Q: An aspartate sits between two lysines in a loop of the target, a rhodanese-like domain-containing protein from Ignavibacteria. How does the starting antibody Fv meet that site?

Target: METKVGFYTSEGIHNLTSREAFAMCEKGAVLLDIREDYMNLYKRFGVKNEIQIPKSHLEQELHKLPKDKTIIVADASGIFSKEACLLLIKNGFQKVENLAAGIVEWEQDGMPLIFDNKEKLSGSCMCQLKPRNA

Starting design: VH: QVQLVQSGAEVKKPGASVKVSCKASGYTFTRYFIHWVRQAPGQGLEWMGYIVAQLGITKYHQNFKDRVTMTRDTSISTAYMELSRLRSDDTAVYYCARQSNDDDALQIIEYWGQGTTVTVSS VL: DIVMSQSPSSLSASVGDRVTITCKSSQSLSLIGSDNNALAWYQQKPGKSPKLLIYWASKRASGVPDRFSGSGSGTDFTLTISSLQPEDFATYYCQQQAIGFTFGQGTKLEIK

Backbone model:
């Protein structure tokens, strides 16, 4: 039986599994969701402390992040969150972790989600790509 | 028993460069940042910048950005600060420092080297 | 840069006195998502490296005597020494870490 565990990349970024990230959030870590606004409209990470700052605004918004807590950076699949981790480290955040596979693996691993049906409809009343009233 | 041991005192002429070393022991060197802080005689503490030991990424205070270079050698757990185009007002004690181990004290500078006196005079 | 202003620049006091030193920042040091403020206090004796006393405005570092306490939030902070001891005569610095790292100019505490 294979057990998923976190690891360090060649760049020195620590990647967490979904289960590791959830456990850290239960102990006070903050999950930073860097998905752009249209990507965040429906599914959100179901953790105690989530902050949503799109990557396109992240550098200008660093003052919104707690410097006294571990920050776990996440996106859709973990690719863009590594670059955001480097940005945070460059700006003096000591404990920065990457969520290795983003919200996709989070959902597949059965981690808690928050579904915001009003966000599903934001931007257009003609959006019918998802099941109605799910 | 975190220890930061710095290189010895230096006397330099204006226009020269100085490179101060900071050897770390008692912890995993790559897990922490190394800060550099200086103090001119009779003056307060002045933060110069830091280096991320794992990544080699640096952040410099604007006042030093054009003259300071911070590096490290992870194989010998040593950080370096080089200040170029020295002026007499660069005469100071130069400290390396590391942040706390404690998760409750993230980013707090706690462990200090003994300081390296750099004197710049003609 | 956030400007840190300490008051007073120096003071004289006697052993046993209660002393307060203030530190004011040009911008709020409150941390998002917590009650902490990004403010530390250091003690430095002549010829020695600085010693951490207080972090997050009010938390005592390990090994620091109970007579040292920190308080304040936002832009206004205070270090209090409740009963001065002979070893407390030193220079004290506040330091912010909300945006970069900036020290106050220091407060020299001298024996009266």
């Amino acid at each position: 039986m294979e057990t998923k565990v976190g690891f360090y990349t060649s760049e020195g970024i620590h990647n967490l599994t979904s289960r590791e990230a959830f456990a850290m959030c239960e102990k006070g870590a903050v999950l930073l969701d860097i998905r752009e606004d249209y990507m965040n409209l429906y599914k959100r990470f179901g953790v105690k402390n989530e902050i949503q700052i799109p990557k396109s605004h992240l550098e200008q918004e660093l003052h919104k992040l707690p410097k006294d807590k571990t920050i776990i950076v996440a996106d859709a699949s973990g690719i863009f969150s590594k670059e955001a981790c480097l940005l945070l480290i460059k700006n003096g955040f000591q404990k920065v972790e990457n969520l290795a596979a983003g919200i996709v693996e989070w959902e597949q691993d059965g981690m808690p989600l928050i579904f915001d049906n009003k966000e599903k409809l934001s931007g257009s009343c003609m959006c019918q790509l998802k099941p109605r009233n799910a | 028993q975190v220890q930061l041991v710095q290189s010895g005192a230096e006397v330099k002429k204006p226009g020269a460069s100085v490179k101060v070393s900071c050897k770390a022991s008692g912890y995993t060197f790559t897990r922490y940042f190394i800060h550099w802080v200086r103090q001119a005689p009779g003056q307060g503490l002045e933060w110069m910048g830091y280096i991320v030991a794992q990544l080699g990424i640096t952040k410099y205070h604007q006042n030093f950005k054009d003259r300071v270079t911070m590096t490290r050698d992870t194989s010998i757990s040593t950080a370096y600060m080089e200040l170029s185009r020295l002026r007499s007002d660069d005469t100071a004690v130069y400290y390396c420092a590391r942040q706390s181990n404690d998760d409750d004290a993230l980013q707090i500078i706690e462990y200090w080297g003994q300081g390296t006196t750099v004197t710049v005079s003609s | 840069d956030i400007v840190m202003s300490q008051s007073p620049s120096s003071l004289s006091a006697s052993v046993g006195d209660r002393v307060t030193i203030t530190c004011k920042s040009s911008q709020s040091l409150s941390l998002i998502g917590s009650d902490n403020n990004a403010l530390a206090w250091y003690q430095q004796k002549p010829g020695k490296s600085p010693k951490l006393l207080i972090y997050w405005a009010s938390k005592r570092a390990s090994g620091v005597p109970d007579r040292f306490s920190g308080s304040g939030s936002g832009t206004d902070f205070t270090l209090t020494i409740s009963s001065l001891q002979p070893e407390d005569f030193a220079t004290y610095y506040c330091q912010q870490q909300a945006i970069g790292f900036t020290f106050g100019q220091g407060t020299k505490l001298e024996i009266k």

A: Every structure and outcome here is computed, and none is measured. Numbering runs sequentially along each chain, with binder residues marked heavy or light. The light chain gathers around that aspartate, target Asp68, while the heavy chain mainly covers the target's stretch from Ile89 to Lys95.

Q: Is the mutant with methionine in place of heavy Val52 and tryptophan in place of light Ala98 worse at binding than the start?

A: Yes, it is predicted to be worse, so the start remains the incumbent, the best design so far. Heavy Val52 in CDR-H2 rests against target Ile89, and the backbone of light Ala98 in CDR-L3 hydrogen-bonds to target Lys67. The mutant cannot be placed reliably. Either larger side chain might crowd the interface.

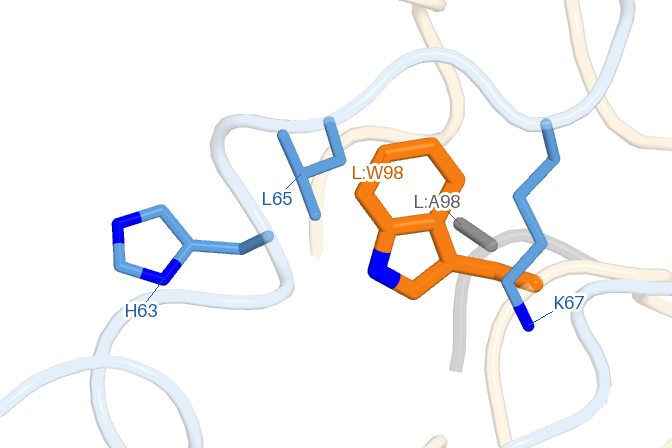
Tryptophan (orange) in place of light Ala98 (gray), with target His63, Leu65 and Lys67 in blue. Throughout, dashed lines are the polar contacts of just the one model drawn; only those that persist from model to model count as bonds in the text.

Q: Does serine in place of heavy Leu55 disrupt association with the target?

A: Yes, predicted association suffers. This CDR-H2 leucine lies against target Glu11, Gly12 and Ile89, whereas the mutant has no dependable pose. Small, polar serine probably offers too little nonpolar surface.

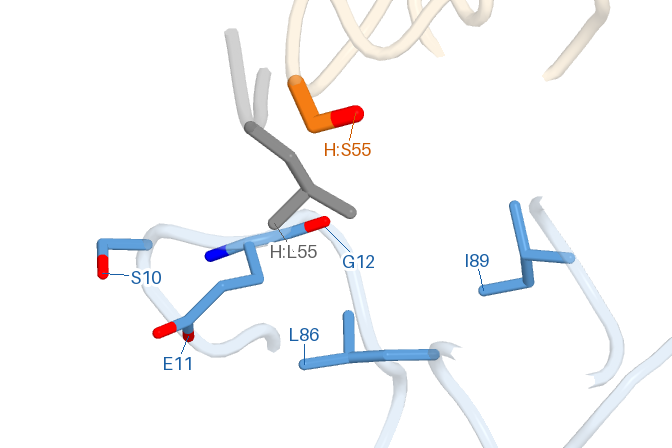
Serine in place of heavy Leu55, with target Glu11, Gly12 and Ile89.

Q: Does tryptophan in place of light Leu31 reduce binding?

A: No, it increases predicted binding, and this mutant becomes the incumbent. The CDR-L1 leucine touches only target Asp68. Tryptophan spreads along target Leu65, Pro66, Lys67 and Asp68 and hydrogen-bonds to the Leu65 backbone, while light Ile32 gains contact with target Ile51 and a backbone bond to Lys64. These gains seem to outweigh losses in CDR-H3, including the salt bridge from heavy Asp103 to target Lys95.

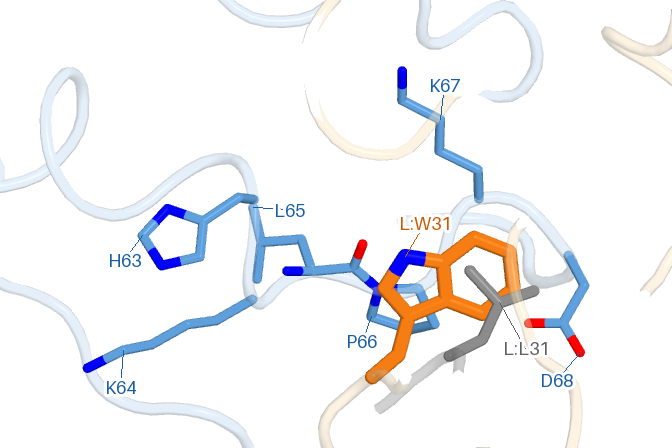
Tryptophan in place of light Leu31, with target Leu65 through Asp68.

Q: Is the mutant with arginine in place of light Ser34 going to bind worse?

A: Yes, far worse, by prediction. This CDR-L1 serine hydrogen-bonds to target Asp68, and with arginine the binding arrangement becomes uncertain. Although its charge complements aspartate, arginine may be too long for a spot that suits a short hydroxyl side chain.

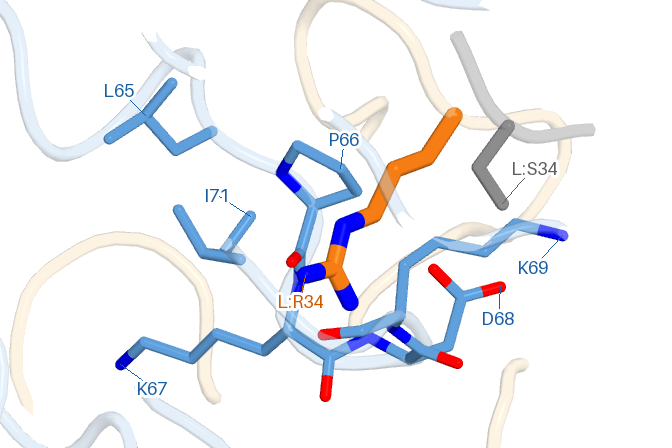
Arginine in place of light Ser34, overlaid on the earlier design's pose, with target Lys67, Asp68 and Lys69.

Q: How would binding shift with histidine in place of light Trp31?

A: It is expected to weaken sharply. Tryptophan's fit along target Leu65 to Asp68 gives way to an uncertain pose. Histidine can also donate a hydrogen bond, but it is smaller and more polar, which suggests that nonpolar surface matters here.

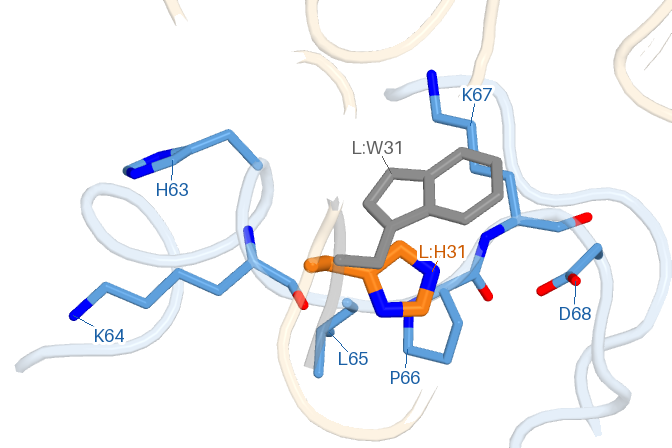
Histidine in place of light Trp31, overlaid on the earlier design's pose, with target Leu65 through Asp68.

Q: Is the mutant with tyrosine in place of light Gln97 a worse binder than the incumbent?

A: Yes, it is predicted to be much worse. This CDR-L3 glutamine bonds to target Lys67 through its backbone, and the mutant yields no trustworthy complex. Tyrosine has the same backbone atoms, so its bulky ring may be disturbing the loop that presents them.

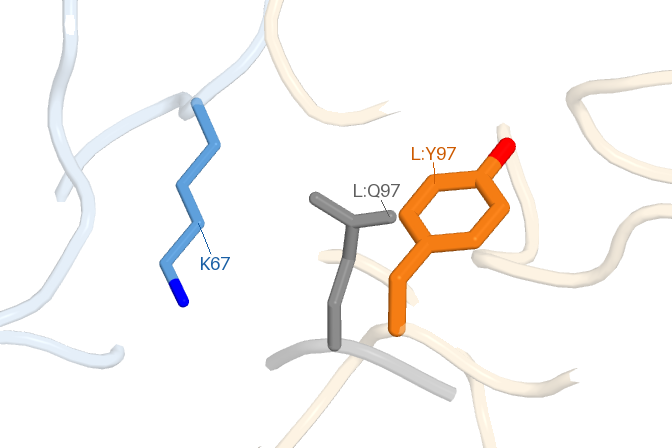
Tyrosine in place of light Gln97, with target Lys67.

Q: Does aspartate in place of light Ser30 disrupt association?

A: Yes, modelled association is severely disrupted. The CDR-L1 serine only grazes target His63, yet the mutant cannot be positioned with confidence. So faint a contact does not explain the loss.

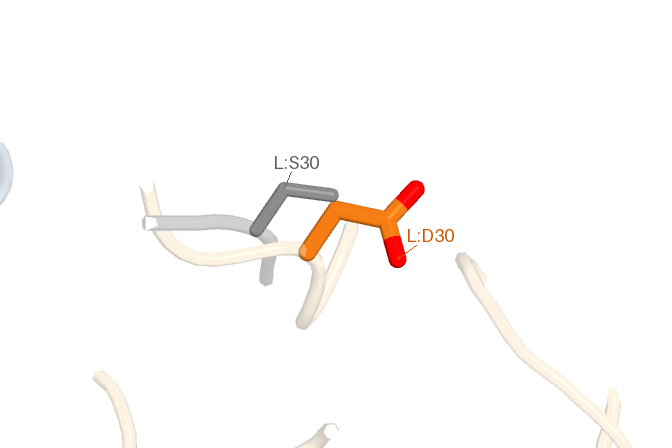
Aspartate in place of light Ser30, with no target residue near enough to draw.

Q: Does asparagine in place of heavy Gln54 reduce binding?

A: No, predicted binding holds about level, and the incumbent stays. Either amide merely brushes target Gly12 from CDR-H2, so shortening the side chain probably changes little.

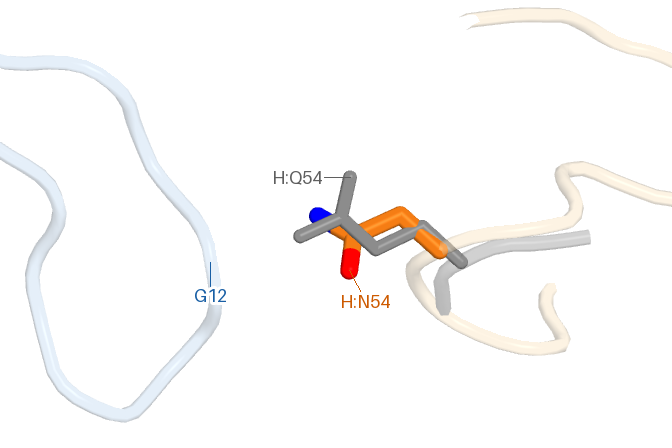
Asparagine in place of heavy Gln54, with target Gly12.

Q: Is the mutant with isoleucine in place of heavy Leu55 and tryptophan in place of heavy Ile57 going to bind worse?

A: No, it is expected to bind about equally, and neither substitution is kept. Tryptophan extends heavy position 57 from target Lys90 to Leu86 and Ile89 as well. However, heavy position 55 loses target Glu11 and Ile89, and heavy Phe33 and Val52 also come off Ile89. The gains and losses may cancel.

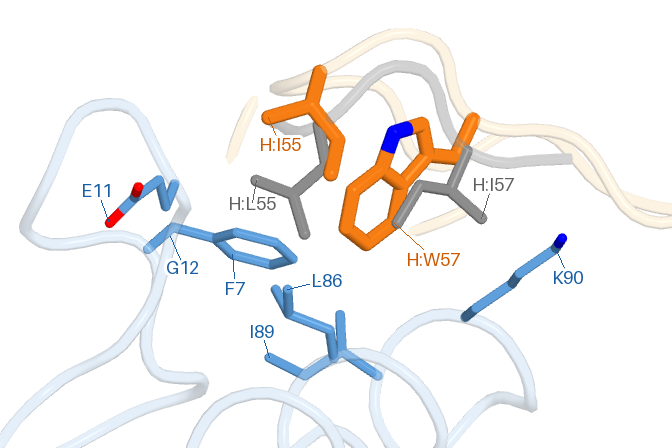
Isoleucine in place of heavy Leu55 and tryptophan in place of heavy Ile57, with target Glu11, Leu86, Ile89 and Lys90.

Q: How would binding shift if the binder took on glycine in place of heavy Gln107?

A: It is predicted to strengthen, making this the incumbent. The CDR-H3 glutamine bonds to the backbone of target Lys67 and touches Lys67, Phe93 and Gln94, while glycine hardly reaches Lys67. In exchange, heavy Gln99 gains hydrogen bonds to target Gly92 and Gln94, and heavy Phe33 meets target Phe93. Removing a side chain may let its neighbours settle closer.

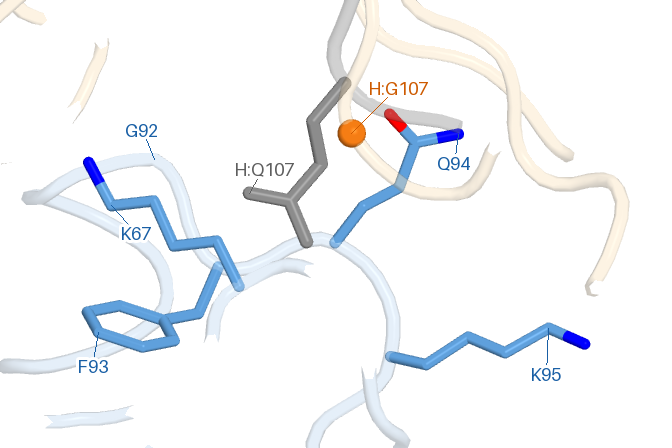
Glycine in place of heavy Gln107, with target Lys67, Gly92, Phe93 and Gln94.

Q: Is the mutant with proline in place of heavy Gln99 and phenylalanine in place of light Trp31 worse at binding than the incumbent?

A: Yes, its computed binding is far worse. Proline still touches target Gln94 but loses glutamine's hydrogen bonds to Gly92 and Gln94. Phenylalanine keeps target Pro66 through Asp68 but loses both packing and bonding with Leu65. Proline lacks a backbone NH and phenylalanine a ring NH, so either could be responsible.

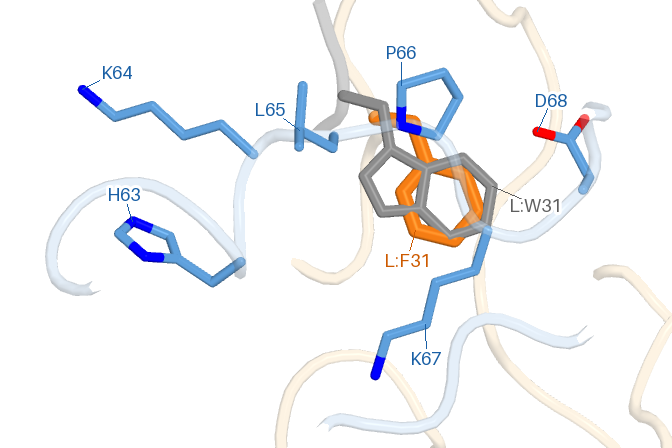
Phenylalanine in place of light Trp31, with target Leu65 through Asp68.

Q: Do phenylalanine in place of heavy Tyr50 and serine in place of light Gln97 disrupt association?

A: No, predicted association improves, and both join the incumbent. The CDR-H2 tyrosine hydrogen-bonds to the target backbone from Ile89 to Gly92. Phenylalanine gives that up but lies against target Asn91 and Gly92, while serine preserves the backbone bond to target Lys67. These contacts do not clearly explain the gain, and neither substitution can be credited alone.

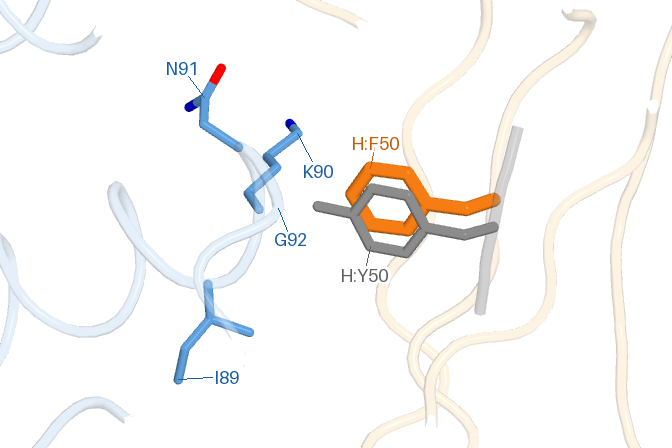
Phenylalanine in place of heavy Tyr50, with target Ile89 through Gly92.

Q: Do threonine in place of heavy Asn101 and leucine in place of light Ile32 reduce binding?

A: Yes, they greatly reduce predicted binding. The CDR-H3 asparagine sits against target Gln94 and Lys95, whereas threonine makes no lasting contact, and heavy Gln99 loses backbone-mediated bonds with target Gly92 and Gln94. Leucine keeps isoleucine's contacts with target Ile51 and Lys64. That points toward the branched threonine, though its effect is not isolated.

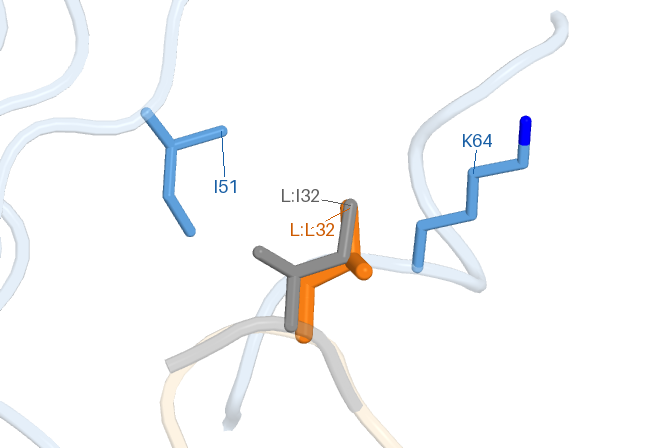
Leucine in place of light Ile32, with target Ile51 and Lys64.

Q: Is the mutant with alanine in place of heavy Gln99 and glutamate in place of heavy Asp103 going to bind worse?

A: Yes, worse, as modelled. Glutamate retains the salt bridge to target Lys95, but alanine loses the hydrogen bonds to target Gly92 and Gln94, and heavy Asn101 slips off Gln94. Losing glutamine seems the likelier cause, though the substitutions come together.

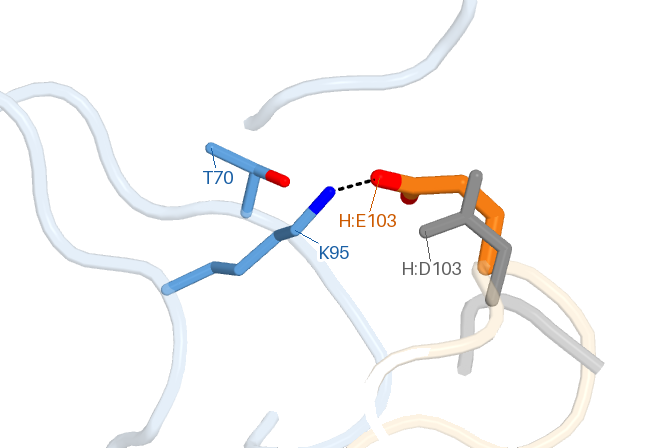
Glutamate in place of heavy Asp103, with target Thr70 and Lys95.

Q: Which design is best overall?

A: The one carrying light Trp31, light Ser97, heavy Phe50 and heavy Gly107. It is predicted to bind far better than the start, with a confidently modelled interface.

Final design: VH: QVQLVQSGAEVKKPGASVKVSCKASGYTFTRYFIHWVRQAPGQGLEWMGFIVAQLGITKYHQNFKDRVTMTRDTSISTAYMELSRLRSDDTAVYYCARQSNDDDALGIIEYWGQGTTVTVSS VL: DIVMSQSPSSLSASVGDRVTITCKSSQSLSWIGSDNNALAWYQQKPGKSPKLLIYWASKRASGVPDRFSGSGSGTDFTLTISSLQPEDFATYYCQQSAIGFTFGQGTKLEIK

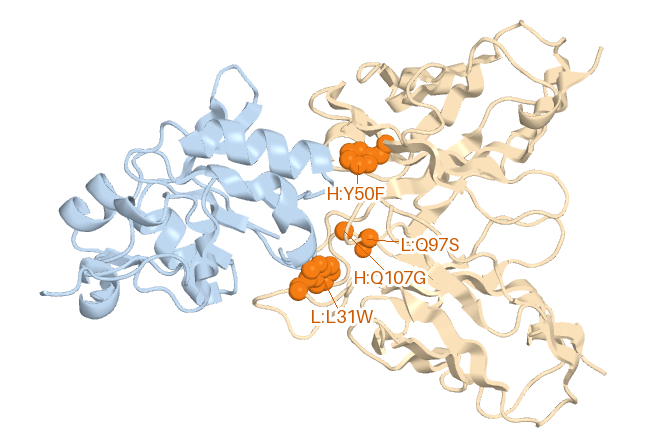
The final complex, with the target pale blue, the binder pale orange and side chains that differ from the start as orange spheres.

Q: What does this target want from a binder?

A: Along target Leu65 to Asp68, the predictions favor a broad ring that donates a hydrogen bond, light Trp31, with short polar light Ser34 and Asn36 bonding to the aspartate. Around target Ile89 to Gly92, they favor nonpolar heavy Phe33, Phe50, Val52, Leu55 and Ile57. Target Gln94 and Lys95 suit the amides of heavy Gln99 and Asn101 and an acid at heavy 103, with heavy Gly107 apparently making room.

They disfavor histidine at light 31, arginine at light 34, aspartate at light 30, tyrosine at light 97 and serine at heavy 55. Less certainly, because the evidence comes from paired substitutions, they discourage replacing heavy Gln99 or Asn101 and enlarging heavy Val52 or light Ala98.